# Designing a minibinder for a Streptomyces nuclear transport factor 2 family protein

Our target was a nuclear transport factor 2 family protein from Streptomyces.

Target sequence: MTTFTEQDHGDLARLVGRFFRSLDERHFDEDWARAFFTDDIRGRSPVGDSRGRPAMLRQTAEAVGRFDRTQHMATDVLSAPAPDGRTATVTWNALMTHVHRDTTLKTRGPDADPVFTVGGHWRATVRRTPDGWRFQETSVDAVWTRGEPPLLGPAADGRREPPDGRPDPARR

Starting binder sequence: GVSENFLRVMKKWAYSYALDYLRANGDPSPKVKRAIVAKLIEEIERELGGPVSWEELYELVKEVVKSL

Co-folded model of the target and the binder:
């Protein structure tokens, strides 16, 4: 039975940090999904409910891509082992800020807030793998919000409704 | 059920989507807008027994508006 140690707490805090940084770096591909998720990953958040790496990848790319840019900040990372020695729980507070696309702001008018912020609480189950810890389950509880959520429906994109999940290259 | 904070956030987002939808599909009188908001609040409380995405919330907004 593998003992859960101070190294595991540090590794899990780094996993969270790398994950949140990766959301802002926006290089969403199969390697990204394998770096963070088990093959049976399950996620629940305001962006939707997803199962498996392909669905999680597509949903994440779509959600982040609705914005011109984002900044995901994590703090207060706490972790605890499960009795099975193979999994653990991880929780953290999140400050998740988003800057709307110019098209969203034009649609909503001159008084639209360019910034959308969610203060949230994340909960995850993580699993040991030969290549390190990976998220097996994630959920996000939105505690408070400021600004307007991402624009949806025909107004969001006259051609693709809602955006089909592909990142906007012009925002790089 | 959902927490009161989560419900409060969902109502704020739903209101935003109602404004987005109404702007794109007409601009009804203040009386009609108030009726839509009131109905939307009721539907959100009824529907939030579990996870609700922005897309599901937007669809609820459209359903409420069509019912009025």

However plausible they seem, all the structures and binding effects here were computed, not measured.

## 1. Trp13Phe

We began in the binder's first helix with Trp13Phe, and predicted binding was weaker. The tryptophan had rested against the target's Pro46, Phe116, Thr145 and Pro149, and hydrogen-bonded to Thr145. Phenylalanine, smaller and without a ring NH, lost both the Pro46 contact and that bond, which probably explains the decline.

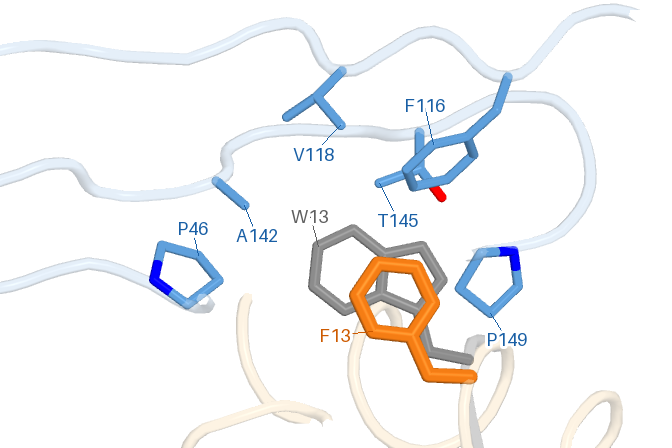
Trp13Phe beside Pro46, Phe116, Thr145 and Pro149, with the old side chain gray, the new one orange and target residues blue. Dashes in these pictures mark polar contacts in a single prediction; the discussion ignores those that don't recur across predictions.

## 2. Tyr17Trp

One turn along, Tyr17Trp was predicted to be damaging. Like tyrosine, tryptophan touched the target's Pro149 and Leu152 and hydrogen-bonded to the Pro150 backbone, so the contacts leave this result unexplained.

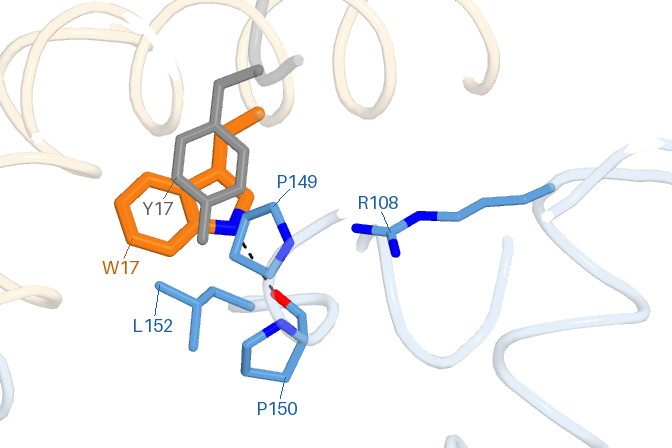
Tyr17Trp with the target's Pro149, Pro150 and Leu152.

## 3. Tyr17Phe/Asp20Tyr

With Tyr17Phe/Asp20Tyr, predicted binding was far weaker, and the binder could not be placed reliably. Phenylalanine lacks the hydroxyl to bond to the target's Pro150, while neutral tyrosine cannot replace Asp20's salt bridge to the target's Arg108. Either loss could have been responsible.

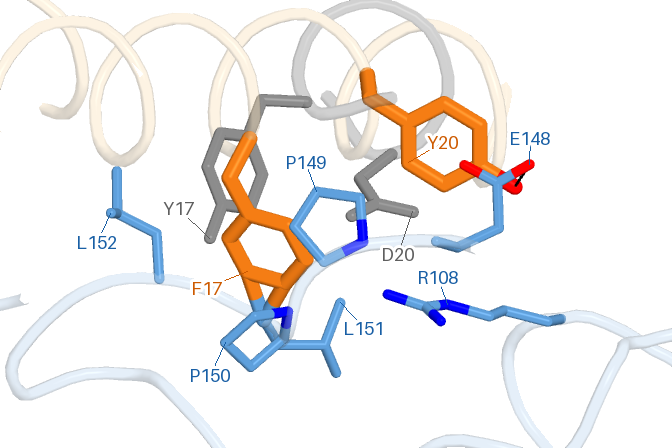
Tyr17Phe/Asp20Tyr near the target's Arg108, Pro150 and Leu151.

## 4. Trp13Asp/Trp54Pro

Trp13Asp/Trp54Pro was predicted to be severely damaging, leaving no dependable model of the complex. Trp54, in the binder's third helix, had shared the target's Pro46, Phe116 and Pro149 with Trp13. Aspartate brought charge to this hydrophobic patch, and proline offered neither a large ring nor a backbone NH. We cannot separate their effects.

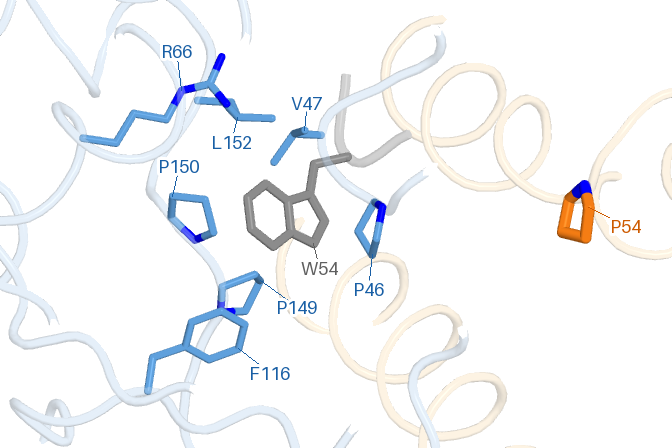
Trp54Pro, overlaid on the parent's pose, near the target's Pro46, Val47, Phe116 and Pro149.

## 5. Ser16Ala/Arg23Gln

Predicted binding fell sharply with Ser16Ala/Arg23Gln, and the binder's position became uncertain. Alanine removed the hydroxyl that had bonded to the target's Glu148, while glutamine replaced a loop arginine lying against the target's Arg108. Either could have mattered.

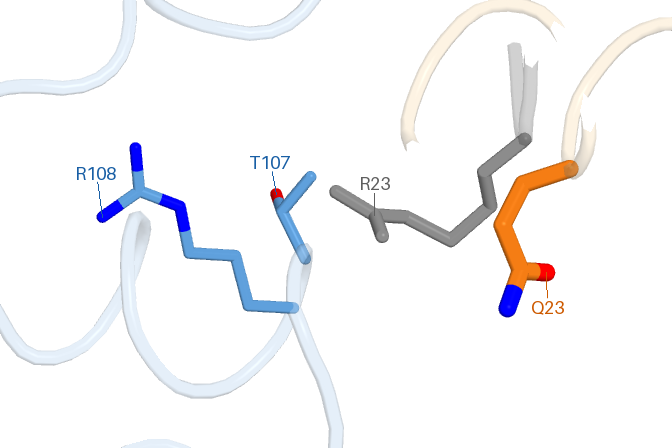
Arg23Gln, overlaid on the parent's pose, beside the target's Thr107 and Arg108.

## 6. Tyr17Trp/Trp54Met

Tyr17Trp/Trp54Met gave much weaker predicted binding. Trp17 again preserved the tyrosine's contacts. Met54, however, reached only the target's Val47 and Pro150, giving up Phe116, Pro149 and Pro46, including a backbone hydrogen bond to the last. Since Tyr17Trp alone had cost less, the further decline suggests that a flexible chain was a poor substitute for Trp54's broad ring.

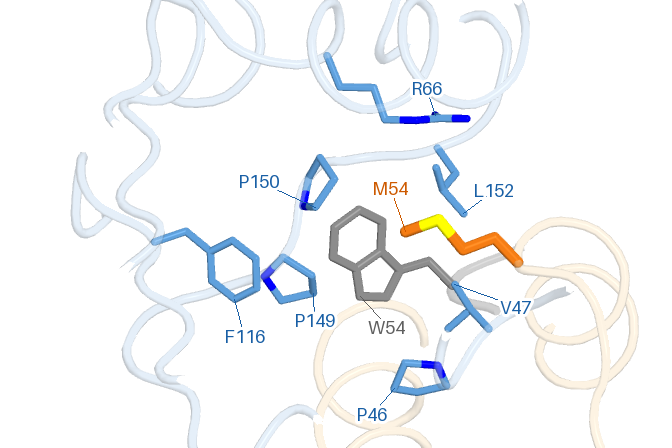
Trp54Met among the target's Pro46, Val47, Phe116, Pro149 and Pro150.

## 7. Arg23Glu/Tyr58Asn

Arg23Glu/Tyr58Asn was predicted to do heavy damage, and no trustworthy pose emerged. One replacement reversed a charge beside the target's Arg108. The other put a small polar side chain in the third helix, where tyrosine had covered the target's Leu152 and Gly153. Losing that cover may have hurt, but neither change was tested alone.

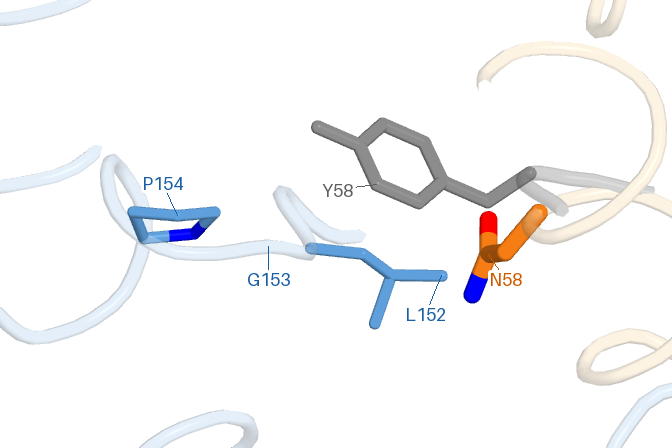
Tyr58Asn, overlaid on the parent's pose, by the target's Leu152 and Gly153.

## 8. Asp20Asn

Asp20Asn made predicted binding far weaker, with no reliable placement of the binder. Aspartate had touched the target's Leu151 and formed a salt bridge with Arg108. Asparagine has nearly the same shape but is neutral, so we can infer that the charge mattered.

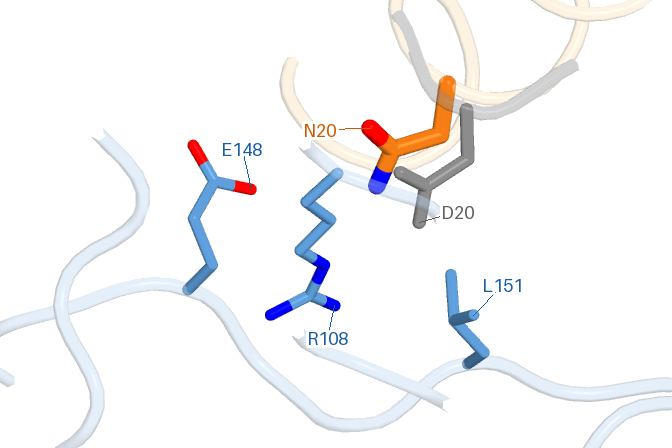
Asp20Asn near the target's Arg108, Glu148 and Leu151.

## 9. Asn5Lys/Ser16His

For Asn5Lys/Ser16His, predicted binding was again much weaker and the pose unresolved. In the first helix, Asn5 had touched the target's Val143, while Ser16 sat against Pro149 and bonded to Glu148. Histidine may have crowded that spot, although the lysine could also have been responsible.

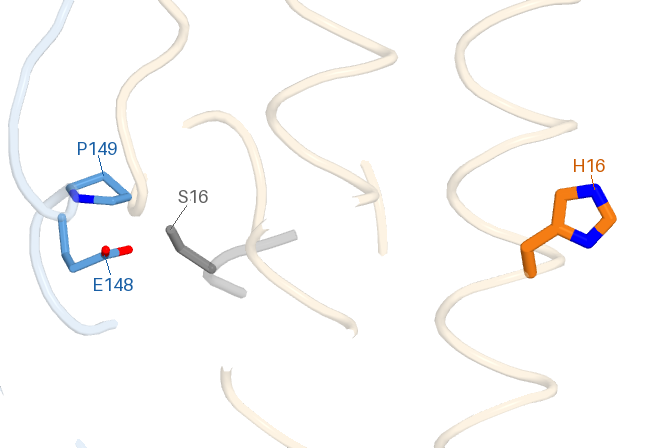
Ser16His, overlaid on the parent's pose, beside the target's Glu148 and Pro149.

## 10. Leu48Tyr

Leu48Tyr, in a binder loop, made predicted binding stronger. Yet neither leucine nor tyrosine contacted the target consistently. The pose shifted: the binder's Ser3 gained a hydrogen bond to the target's Asp141, Phe6 met Ala142 and formed a backbone hydrogen bond with it, and Asp20 left Leu151. The benefit was presumably indirect. This design became the parent.

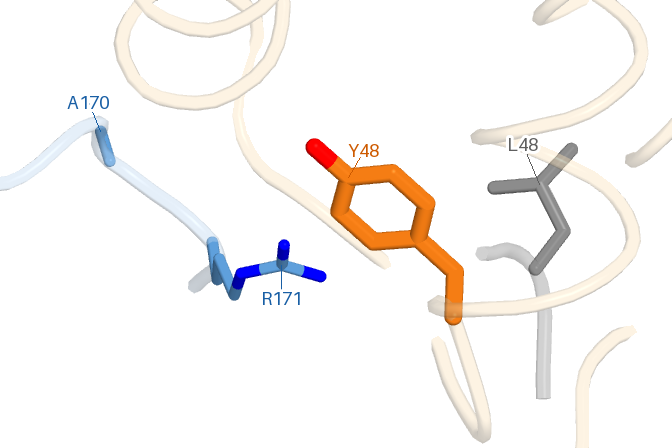
Leu48Tyr with the target's Ala170 and Arg171.

## 11. Arg23Val

On the new parent, Arg23Val was predicted to be damaging. Arginine had only grazed the target's Thr107 and Arg108, and the shorter valine made no lasting contact. The binder's Trp13 also lost touch with the target's Val118. These small changes offer only a tentative explanation.

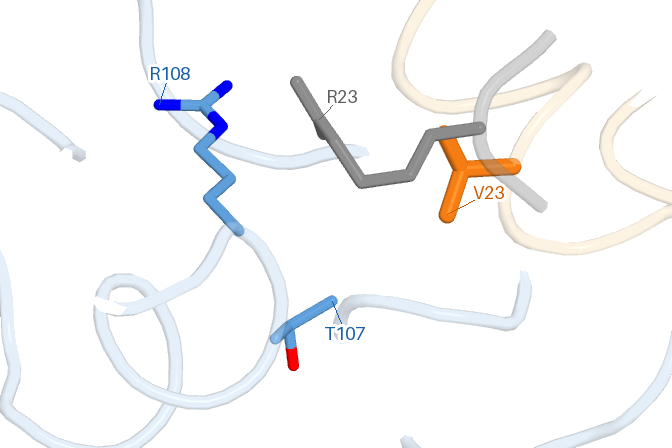
Arg23Val near the target's Thr107 and Arg108.

## 12. Tyr17Trp/Glu47Ile

Predicted binding was far weaker with Tyr17Trp/Glu47Ile. Trp17 kept the usual contacts, and isoleucine, in the second helix, reached the target's Pro46, which glutamate had not. But the pose moved, and the binder's Phe6 lost its hold on the target's Ala142. An added hydrophobic contact was evidently not enough, though we cannot assign the loss to one replacement.

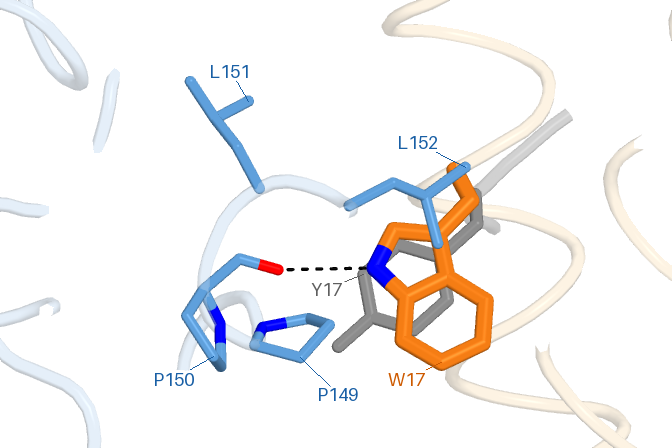
Tyr17Trp, with the parent overlaid on the new pose, by the target's Pro149, Pro150 and Leu152.

## 13. Trp13Phe

Trp13Phe returned, now alongside Tyr48, and was predicted to be severely damaging. No convincing complex formed in the model. In this parent, tryptophan had reached the target's Val118 as well as its earlier partners and still bonded to Thr145. Once more, the smaller ring seemed insufficient.

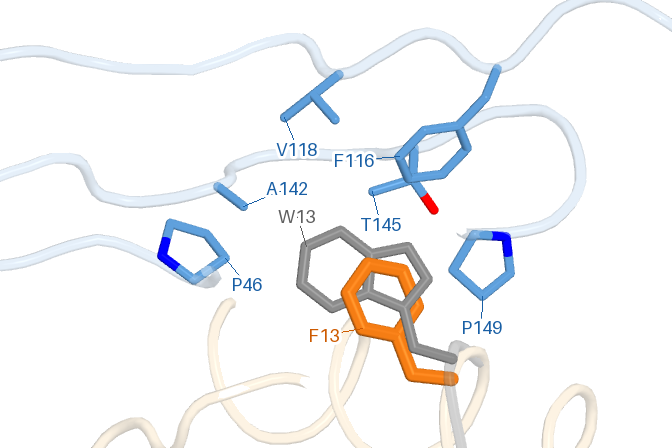
Trp13Phe among the target's Pro46, Phe116, Val118, Thr145 and Pro149.

## 14. Leu19Lys/Val52Ile

Leu19Lys/Val52Ile was predicted to be advantageous. In the first helix, where leucine had made no persistent contact, lysine formed a salt bridge with the target's Glu148. In the loop, valine had just brushed the target's Ser45 and Pro46, whereas isoleucine made a backbone hydrogen bond with Pro46.

The pose shifted too. The binder's Met10 met Pro46, Trp13 reached Val47, and Asn5 bonded to the Ala142 backbone, while the bonds from Ser3 and Phe6 disappeared. This step alone could not divide the credit, and both replacements passed into the new parent.

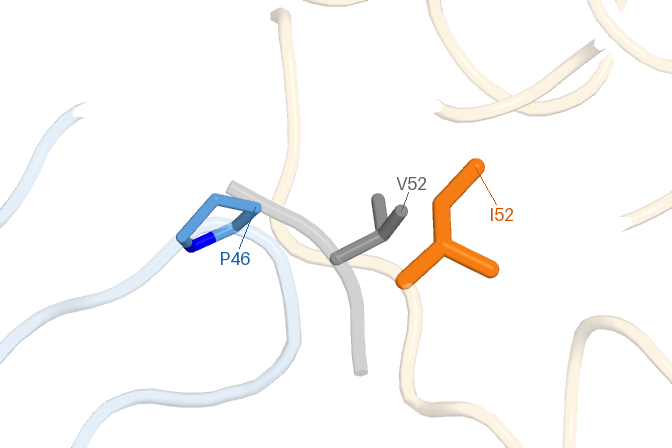
Val52Ile beside the target's Pro46.

## 15. Lys19Trp/Asp20Ser

Lys19Trp/Asp20Ser weakened predicted binding greatly and left the pose in doubt. It removed the charges that had paired with the target's Glu148 and Arg108. That fits the lesson of Asp20Asn, but tells us little about Lys19 by itself.

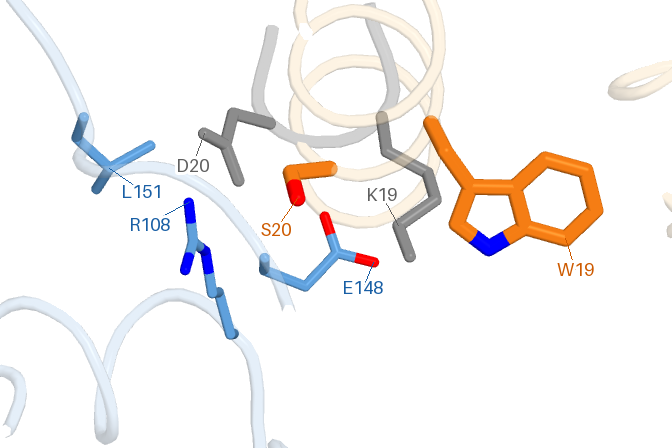
Lys19Trp/Asp20Ser near the target's Arg108, Glu148 and Leu151.

## 16. Met10Leu

Met10Leu, in the first helix, was predicted to be highly damaging, with no well-defined pose. Methionine had leaned against the target's Pro46. Leucine is also hydrophobic, but its shorter, branched side chain perhaps could not fit the same way.

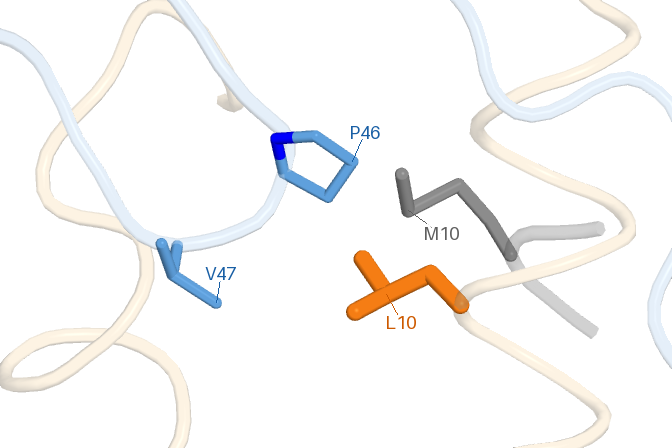
Met10Leu beside the target's Pro46 and Val47.

## 17. Ile52Val

Ile52Val restored the original loop residue, and predicted binding became far weaker, without a dependable pose. So Lys19 had not produced the gain of step 14 on its own. Valine has the same backbone groups for bonding to the target's Pro46, so isoleucine's extra carbon may have helped position the loop.

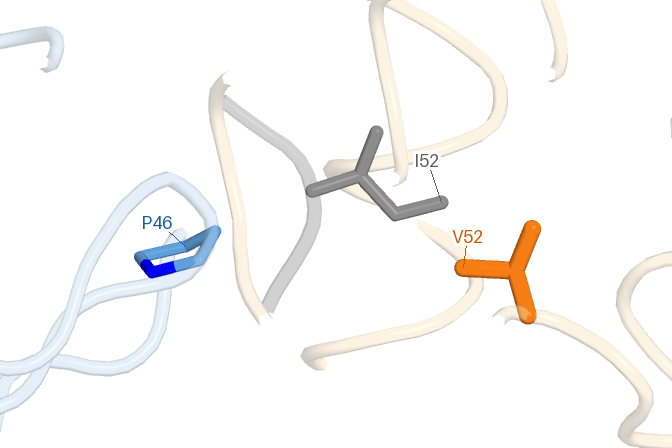
Ile52Val, overlaid on the parent's pose, beside the target's Pro46.

## What the predictions favor for this target

The best design came from step 14 and carried Leu19Lys/Leu48Tyr/Val52Ile. Its predicted binding was far stronger than the starting binder's, and its interface was modelled with confidence.

Final binder sequence: GVSENFLRVMKKWAYSYAKDYLRANGDPSPKVKRAIVAKLIEEIEREYGGPISWEELYELVKEVVKSL

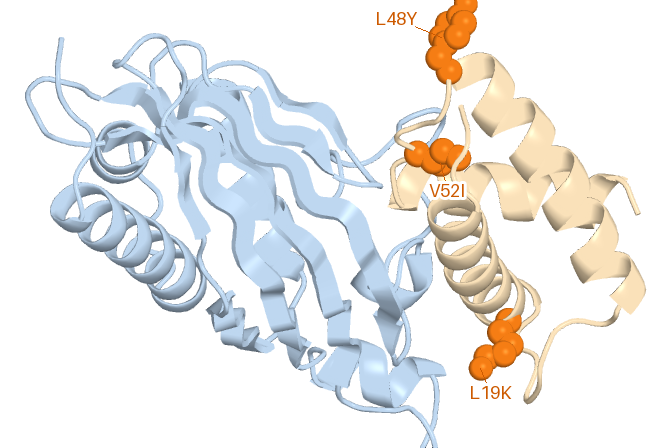
The final complex, with the target pale blue, the binder pale orange and side chains that differ from the start as orange spheres.

What should we take away? The predictions favored large aromatic side chains at the center: the binder's Trp13 and Trp54 over the target's Val47, Phe116 and Pro149. Beside them, Tyr17 bonded to the Pro150 backbone, and Met10 and the backbone of Ile52 met Pro46. Tyr48 appeared to help indirectly.

Around that core, the models favored complementary charges, most clearly the binder's Asp20 opposite the target's Arg108. Lys19 and Ser16 engaged the target's Glu148, Glu55 paired with Arg66, and Tyr58 covered Leu152, although none of these was tested in isolation.

The predictions argued against shrinking the tryptophans, neutralizing Asp20, enlarging Tyr17 or trading Arg23 for valine. They also warned against assuming that similar side chains are interchangeable: leucine for Met10 and valine for Ile52 each cost a great deal of predicted binding.